# Design review: a minibinder for a bacterial cofactor-biosynthesis protein

The target is a bacterial dinitrogenase iron-molybdenum cofactor biosynthesis protein, possibly one domain of it: MSRKILIPLFGNEVAPRFDLATDVMLVLVTSKPDKPACWESRIVVLPGPSADELCRLILNEDVQTVVCAGIEDEYFQFLTWKGVTVVDEVMGPVDRVVTALANDALDRGTDFYGPSNVL
The binder is an 82-residue minibinder, and the starting design is: MEKVRKKIEKVAKSRGEDVSEWTQKTVKVGENTFVVLINKEKKRLLITEIDKDGKLYGFIFPMKMLPFIFPEAFEKIKKLIN

Computed backbone of the complex, before any changes:
Amino acid sequence: MSRKILIPLFGNEVAPRFDLATDVMLVLVTSKPDKPACWESRIVVLPGPSADELCRLILNEDVQTVVCAGIEDEYFQFLTWKGVTVVDEVMGPVDRVVTALANDALDRGTDFYGPSNVL
Amino acid sequence: MEKVRKKIEKVAKSRGEDVSEWTQKTVKVGENTFVVLINKEKKRLLITEIDKDGKLYGFIFPMKMLPFIFPEAFEKIKKLIN
């Protein structure tokens, strides 16, 4: 079984805002019996920040899951209505996100920075 | 502003959030008006930007994410939270 996941990026981290990201990672996860999941990724660069264009990419690429931090409620509703799973409120380096996805260990609100306050 | 609050509550409920009892505050940041719903007990915010055409652009998230999602409005909105 294979599935596609899209992660909006800011540098090497999950983008703070879905609507402001210009770089996105497309991750293909292939599950094989008796083997760890195999994953591949590529970066897609949008011409500029556009939630509409990002939604078009999600639908055109048949993305099943979007992992993001902040997302506008209406885009969340739109993607969900189209059958796309949105795992939002995720913060941290994208390599940690991909590892967690590969282990089925990523949930809404996952924060890979640990305790957010230094005080 | 009652009509805006009701629309915000409807959208939040469709995302699984009941915000009917959340404290509402309003702040202007630059030319944008923000309606901020605050739940101190859950440590969550719903922030809705209202554009000049009256369209609502809402975000709901934990308070700790505020400086990442709204860095330019963070200090003004932080003051509203007390």

The site is a patch of loops and helix rich in acid. The target's Glu72, Asp73, Glu74, Asp88, Glu89 and Asp111 supply negative charge, Arg17 and Arg108 supply positive charge, and Ala69, Gly70, Ile71, Phe76 and Met91 offer places to pack. The binder meets it with three elements. On helix 1, Arg15 forms salt bridges with the target's Asp73 and Asp88, and Ser14 hydrogen-bonds to Gln77. On strands 3 and 4, Arg44 pairs with Glu89, while Tyr57 and Phe59 lie against the loop around Glu72. On helix 2, Lys64 pairs with Asp111, and Met65, Phe68 and Ile69 pack nearby.

Every structure and every outcome here is computed by a structure prediction model; none has been tested in the laboratory. Each design is compared with the current lead, which at first is the starting design.

1. Design 1 carries Y57F and F61R, both on strand 4. It would seem that this pair leaves predicted affinity for the target far lower, so the current lead stays. In the lead, Tyr57 packs on the target's Glu72 and Phe61 only grazes Glu89. With both substitutions the model settles on no reliable docked arrangement, so there are no new contacts to read. Phe57 keeps the aromatic ring but loses the polar hydroxyl, which may matter beside an acid; the pair does not show which substitution does the harm.

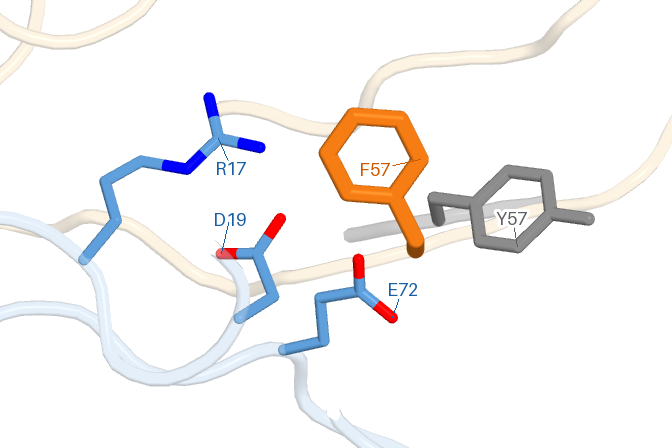
Y57F laid onto the earlier design's pose, with the old side chain in gray, the new one in orange and the target's Arg17, Asp19 and Glu72 in blue. Throughout, dashed lines are the polar contacts of just the one model drawn; the text follows the consensus of the predictions, so the two can differ.

2. Design 2 carries R44S on strand 3 and Y57F on strand 4. Should the binder carry both, its predicted affinity for the target will fall sharply, and the current lead is kept. Arg44 forms a salt bridge with the target's Glu89, although it also sits close to the like-charged Arg108. Tyr57 packs on Glu72. Again the binder has no trustworthy placement after the change. Serine has no charge with which to answer Glu89, a likely part of the loss, but Y57F is present too and neither is isolated.

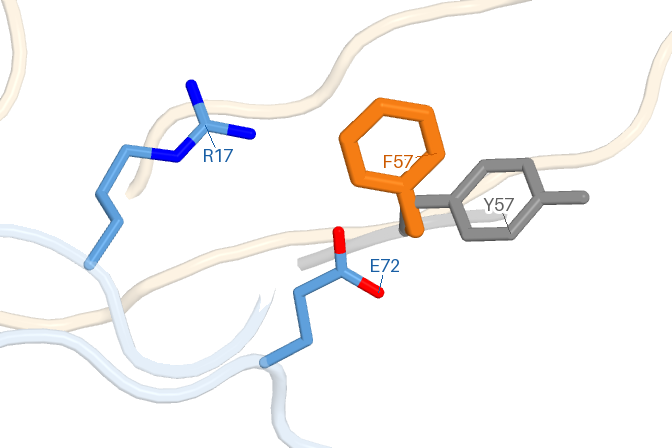
Y57F beside the target's Arg17 and Glu72.

3. Design 3 carries F59W on strand 4, K64E on helix 2 and F70V in the loop after it. Together they make predicted binding much weaker, and the current lead stands. Phe59 packs on the target's Arg17, Gly70, Ile71 and Glu72, Lys64 forms a salt bridge with Asp111, and Phe70 has only a marginal touch on Arg17. The altered binder cannot be placed with confidence. K64E sets a negative charge where a positive one faced Asp111, so repulsion is a reasonable suspicion. What the larger Trp59 does by itself remains unknown.

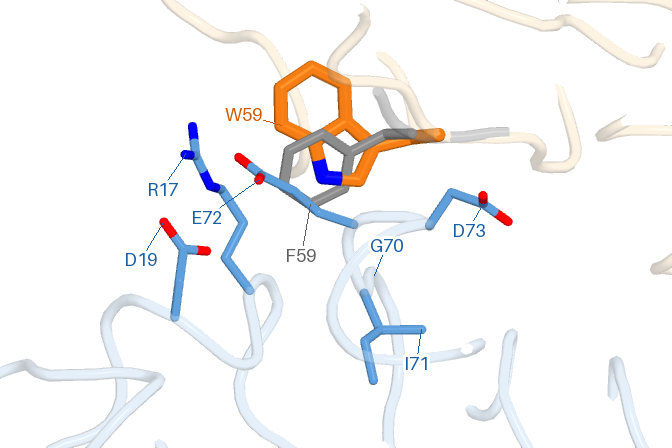
F59W beside the target's Arg17, Asp19, Gly70, Ile71, Glu72 and Asp73.

4. Design 4 carries S14A and R15K on helix 1 and M65Q on helix 2. Once these are in the sequence, predicted affinity will be far lower, and the current lead is unchanged. Lys15 keeps both salt bridges, to the target's Asp73 and Asp88, and still packs on Phe76, but no longer packs on Asp73. Ala14 packs on Gln77 without the hydrogen bond that Ser14 made. Gln65 gains a hydrogen bond to the backbone of Glu89 and keeps Met91, yet gives up Ala69. The whole pose also shifts. Alanine's lack of a polar group may contribute, though three substitutions share the result.

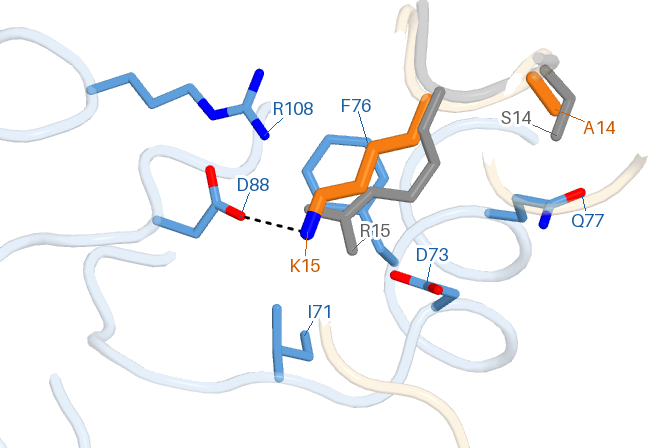
R15K and S14A beside the target's Ile71, Asp73, Phe76, Gln77, Asp88 and Arg108.

5. Design 5 carries F61R and P62R on strand 4 and F68Y on helix 2. It would seem that this set leaves predicted affinity for the target lower, by a plain rather than a large margin, and the current lead stays. The new side chains do find partners: Arg62 forms a salt bridge with the target's Glu89, and Tyr68 hydrogen-bonds to the backbone of the target's Val14 while packing on Pro16, Ala69 and Met91. But the pose moves. Ser14 loses Gln77, Arg44 loses Glu89, and the binder's Asp51 comes close to the like-charged Glu72. Arg61 likewise sits near Arg108. These like-charge approaches may offset the gains, and new contacts alone do not guarantee a better prediction.

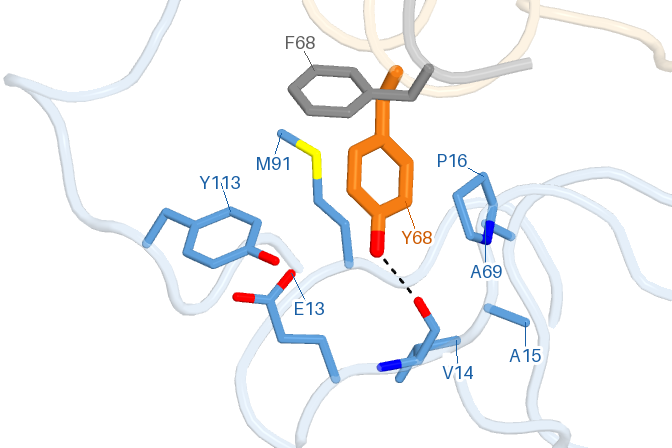
F68Y beside the target's Glu13, Val14, Ala15, Pro16, Ala69, Met91 and Tyr113.

6. Design 6 carries R15L on helix 1, E17W in the following loop and F59Y on strand 4. Should the binder carry all three, its predicted affinity for the target will fall sharply, leaving the current lead in place. Arg15 joins helix 1 to the target's Asp73 and Asp88 and packs on Phe76. Glu17 has no lasting contact, and Phe59 covers Arg17 through Glu72 in part. No dependable complex is predicted afterward. Leucine can pack but cannot pair with the two acids, which is a probable cost. F59Y is a milder change, and its own effect is not separated.

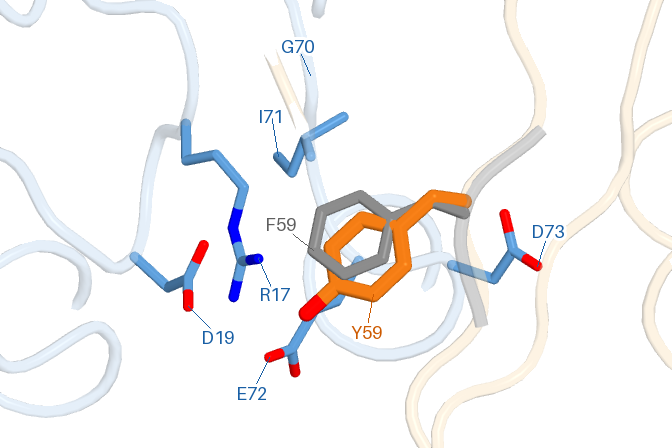
F59Y laid onto the earlier design's pose, beside the target's Arg17, Asp19, Gly70, Ile71, Glu72 and Asp73.

7. Design 7 carries K7S on helix 1 with F68T and I69V on helix 2. The combination makes predicted binding much weaker, and the current lead is retained. Residue 7 has no steady contact before or after. Thr68 leaves the target's Met91 and packs on Pro16 instead. Val69 still packs on Arg17 but loses Gly70, and the backbone hydrogen bond from position 69 to Arg17 disappears. K7S also removes a positive charge from a binder facing an acidic site, which may count against it. The contacts do not say how the loss divides among the three.

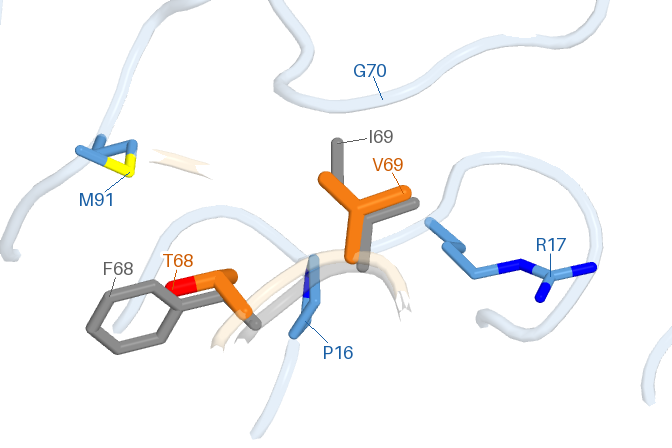
I69V and F68T beside the target's Pro16, Arg17, Gly70 and Met91.

8. Design 8 carries R15M on helix 1, R44L on strand 3 and Y57R on strand 4. Once they are in the sequence, predicted affinity will be far lower, and the current lead remains. Arg15 and Arg44 between them pair with the target's Asp73, Asp88 and Glu89; Tyr57 packs on Glu72. The model offers no firm pose for the new version. Methionine and leucine are uncharged, so those salt bridges cannot form, a likely reason for the drop. Arg57 brings a positive charge close to Glu72, but that is evidently not enough to rescue this set.

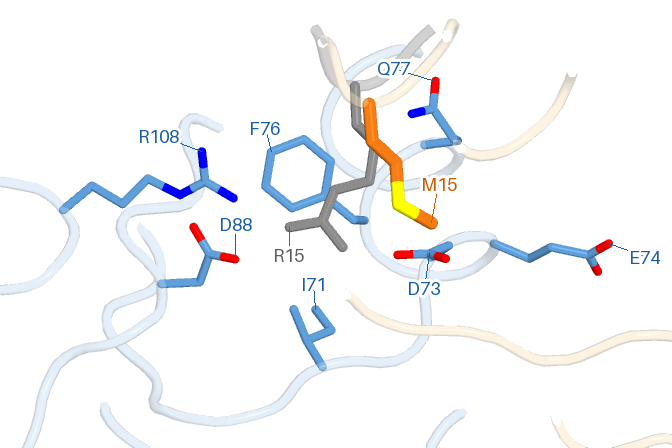
R15M laid onto the earlier design's pose, beside the target's Ile71, Asp73, Glu74, Phe76, Gln77, Asp88 and Arg108.

9. Design 9 carries K10R on helix 1, V27T on strand 1 and I69V on helix 2. It would seem that this set leaves predicted affinity for the target far higher, and the design becomes the current lead. Lys10 has no steady contact, whereas Arg10 packs on the target's Gln77. Residue 27 touches nothing lasting in either version. Val69 keeps Arg17 but gives up Gly70 and the backbone hydrogen bond. Elsewhere, the backbone of Gly58 gains a hydrogen bond to Glu72, and Met63 and Lys78 now pack on Leu119. Arginine's larger side chain may help it reach Gln77, but credit belongs to the set.

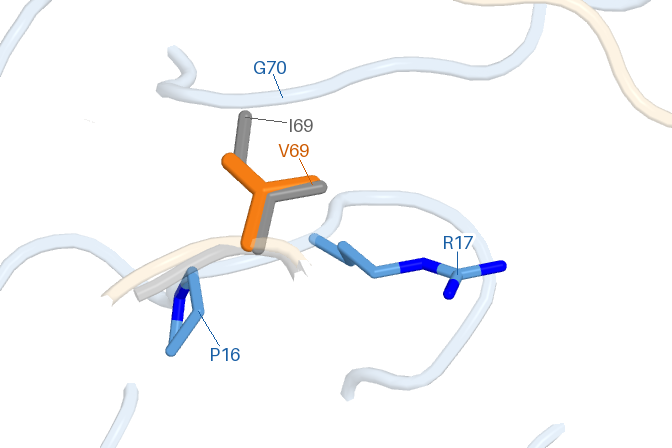
I69V beside the target's Pro16, Arg17 and Gly70.

10. Design 10 carries K7E and S14D on helix 1 and F59D on strand 4. Should the binder carry these, its predicted affinity for the target will fall sharply, so design 9 remains the current lead. In that lead, Lys7 forms a salt bridge with the target's Glu72, Ser14 hydrogen-bonds to Asp73 and packs on Phe76 and Gln77, and Phe59 packs on Arg17, Ile71 and Glu72. None of this can be traced afterward, because the prediction gives no clear pose. All three substitutions add negative charge beside target acids, so repulsion is the likely explanation, shared among them.

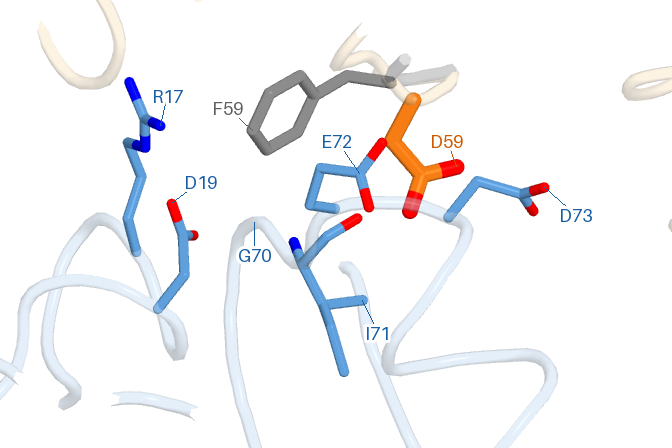
F59D laid onto the earlier design's pose, beside the target's Arg17, Asp19, Gly70, Ile71, Glu72 and Asp73.

11. Design 11 carries R15V on helix 1 and G58R on strand 4. The two make predicted binding much weaker, and the current lead holds. Val15 packs on the target's Gln77 but loses both the salt bridge to Asp88 and the packing on Phe76. Arg58 gains a salt bridge with Asp73 and keeps the backbone pairing there, but the backbone hydrogen bond to Glu72 goes. Val11 also leaves Asp73, and Lys78 leaves Leu119. Losing the charge at position 15 is a plausible cause, one that the new charge at 58 does not repair.

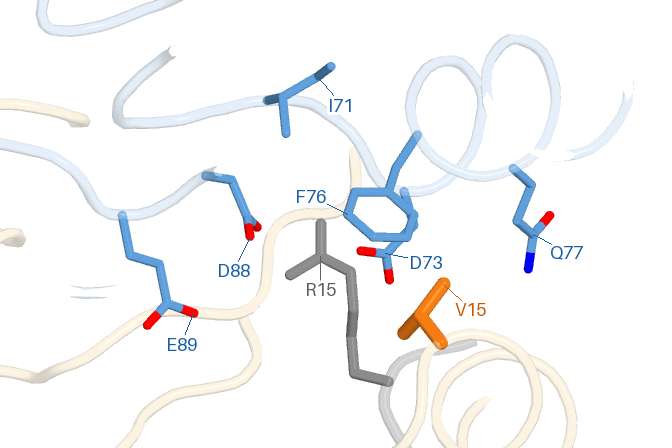
R15V beside the target's Ile71, Asp73, Phe76, Gln77, Asp88 and Glu89.

12. Design 12 carries R10L on helix 1, Y57E on strand 4 and F74L on helix 3. Once these are in the sequence, predicted affinity will be far lower, and the current lead is kept. Leu10 loses the target's Gln77, and Leu74 loses the packing Phe74 had on Val118 and Leu119. Glu57 still packs on Glu72, but now as one negative charge against another, which probably hurts. Met63 and Lys78 also lose Leu119, so the far edge of the interface thins out. The three effects are not separated.

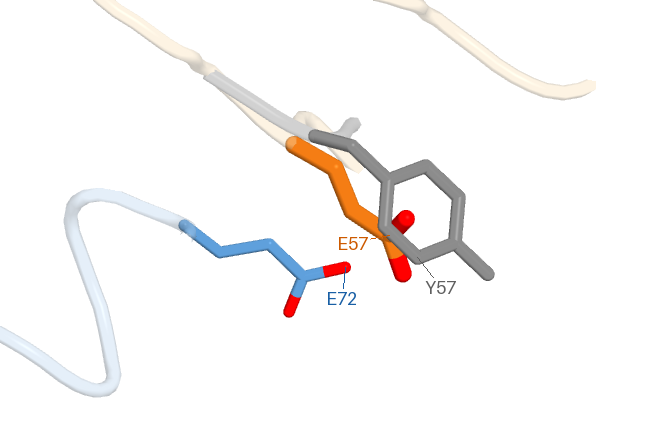
Y57E beside the target's Glu72.

13. Design 13 carries R44N on strand 3 with G58H and F59N on strand 4. It would seem that this set leaves predicted affinity for the target far lower, and the current lead stays. Asn44 has no steady contact, so the salt bridge to the target's Glu89 is gone. His58 keeps both backbone hydrogen bonds, to Glu72 and Asp73. Asn59 makes only fleeting contact with Gly70, Ile71 and Glu72, and no longer packs on Arg17. A small polar side chain is probably a poor stand-in for the phenylalanine ring, though R44N may weigh just as much.

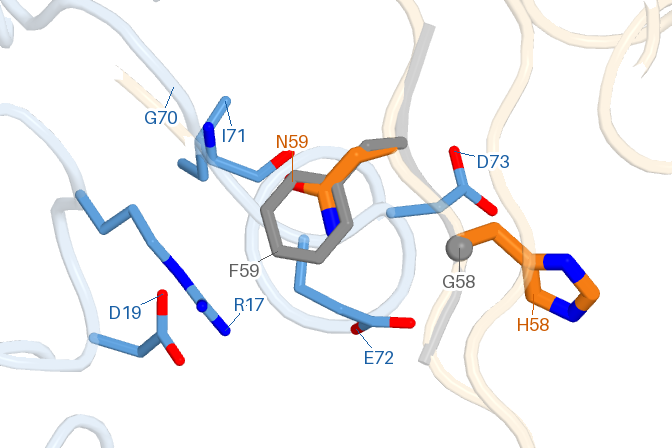
F59N and G58H beside the target's Arg17, Asp19, Gly70, Ile71, Glu72 and Asp73.

14. Design 14 carries R10K on helix 1 and V69I on helix 2, returning both positions to their starting residues while Thr27 stays. Should the binder carry both, its predicted affinity for the target will fall, plainly but not drastically, and the current lead remains. Lys10 loses the target's Gln77, and the backbone of Gly58 loses Glu72. Ile69 packs on Gly70 as well as Arg17, and Arg15 regains packing on Asp73. More packing at 69 therefore does not bring a better prediction here. Arginine at 10 and valine at 69 appear useful as a pair, but their shares are unknown.

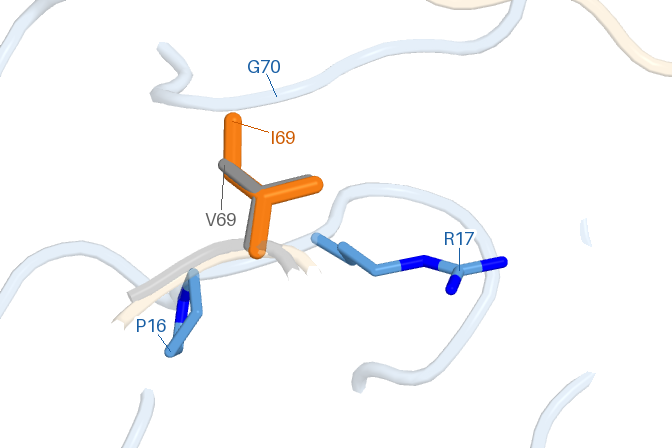
V69I beside the target's Pro16, Arg17 and Gly70.

15. Design 15 carries R44G on strand 3 with L56I and Y57N on strand 4. Together they make predicted binding much weaker, and the current lead stands. Gly44 cannot pair with the target's Glu89, and Asn57 drops the packing on Glu72. Position 56 had only a faint contact to lose. The backbone bond from Gly58 to Glu72 and the packing of Lys78 on Leu119 go as well, while Phe59 picks up Gly70. The missing charge at 44 is a likely contributor, alongside the lost ring at 57.

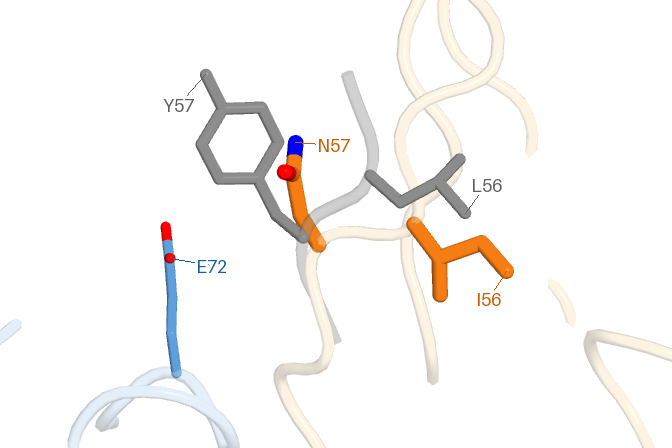
Y57N and L56I beside the target's Glu72.

16. Design 16 carries F68G on helix 2 and E75P on helix 3. Once both are in the sequence, predicted affinity will be higher, by a plain margin, and the design becomes the current lead. Gly68 gives up the packing on the target's Met91 and merely brushes Pro16 and Arg17. Residue 75 has no steady contact in either version. The backbone of Val69 gains a hydrogen bond to Arg17. That one gain hardly explains the result, and the pair leaves open which substitution matters.

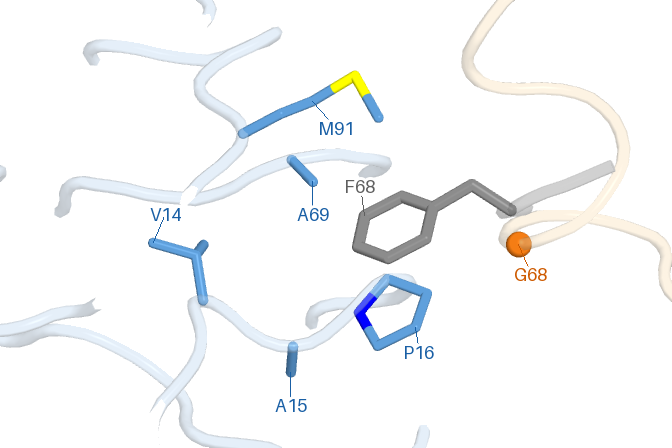
F68G beside the target's Val14, Ala15, Pro16, Ala69 and Met91.

Design 16 is the best overall, with a predicted affinity far above the start and a confidently predicted interface. It carries K10R, V27T, F68G, I69V and E75P: MEKVRKKIERVAKSRGEDVSEWTQKTTKVGENTFVVLINKEKKRLLITEIDKDGKLYGFIFPMKMLPGVFPEAFPKIKKLIN

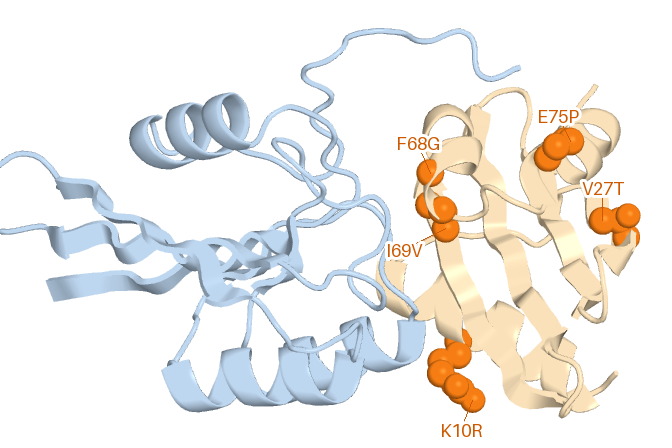
The whole final complex, with the target in pale blue, the binder in pale orange and the side chains that differ from the start as orange spheres.

What does this target want from a binder? Above all, the predictions favor positive charge facing its acids. Arg15 answers Asp73 and Asp88, and Arg44 answers Glu89; every design that removes either charge falls far behind, though always with other substitutions present. Even lysine at 15 comes in a losing set. Lys7 and Lys64 are best kept too, facing Glu72 and Asp111, on thinner evidence.

Around Glu72, the predictions favor tyrosine at 57 and phenylalanine at 59. No replacement tried at either position appears in an improved design, but none was tried alone. Ser14 is best left as a small polar residue, and Gly58 as it is, with the same caution.

On the supporting positions, arginine at 10 and valine at 69 look like a good pair. Position 68 does not need its large aromatic side chain: glycine appears in the best design, while tyrosine and threonine appear only in losing sets. New negative charge beside Glu72, Asp73 or Asp111 is the clearest thing to avoid. A useful next step is to test single substitutions, since most of these lessons still rest on groups.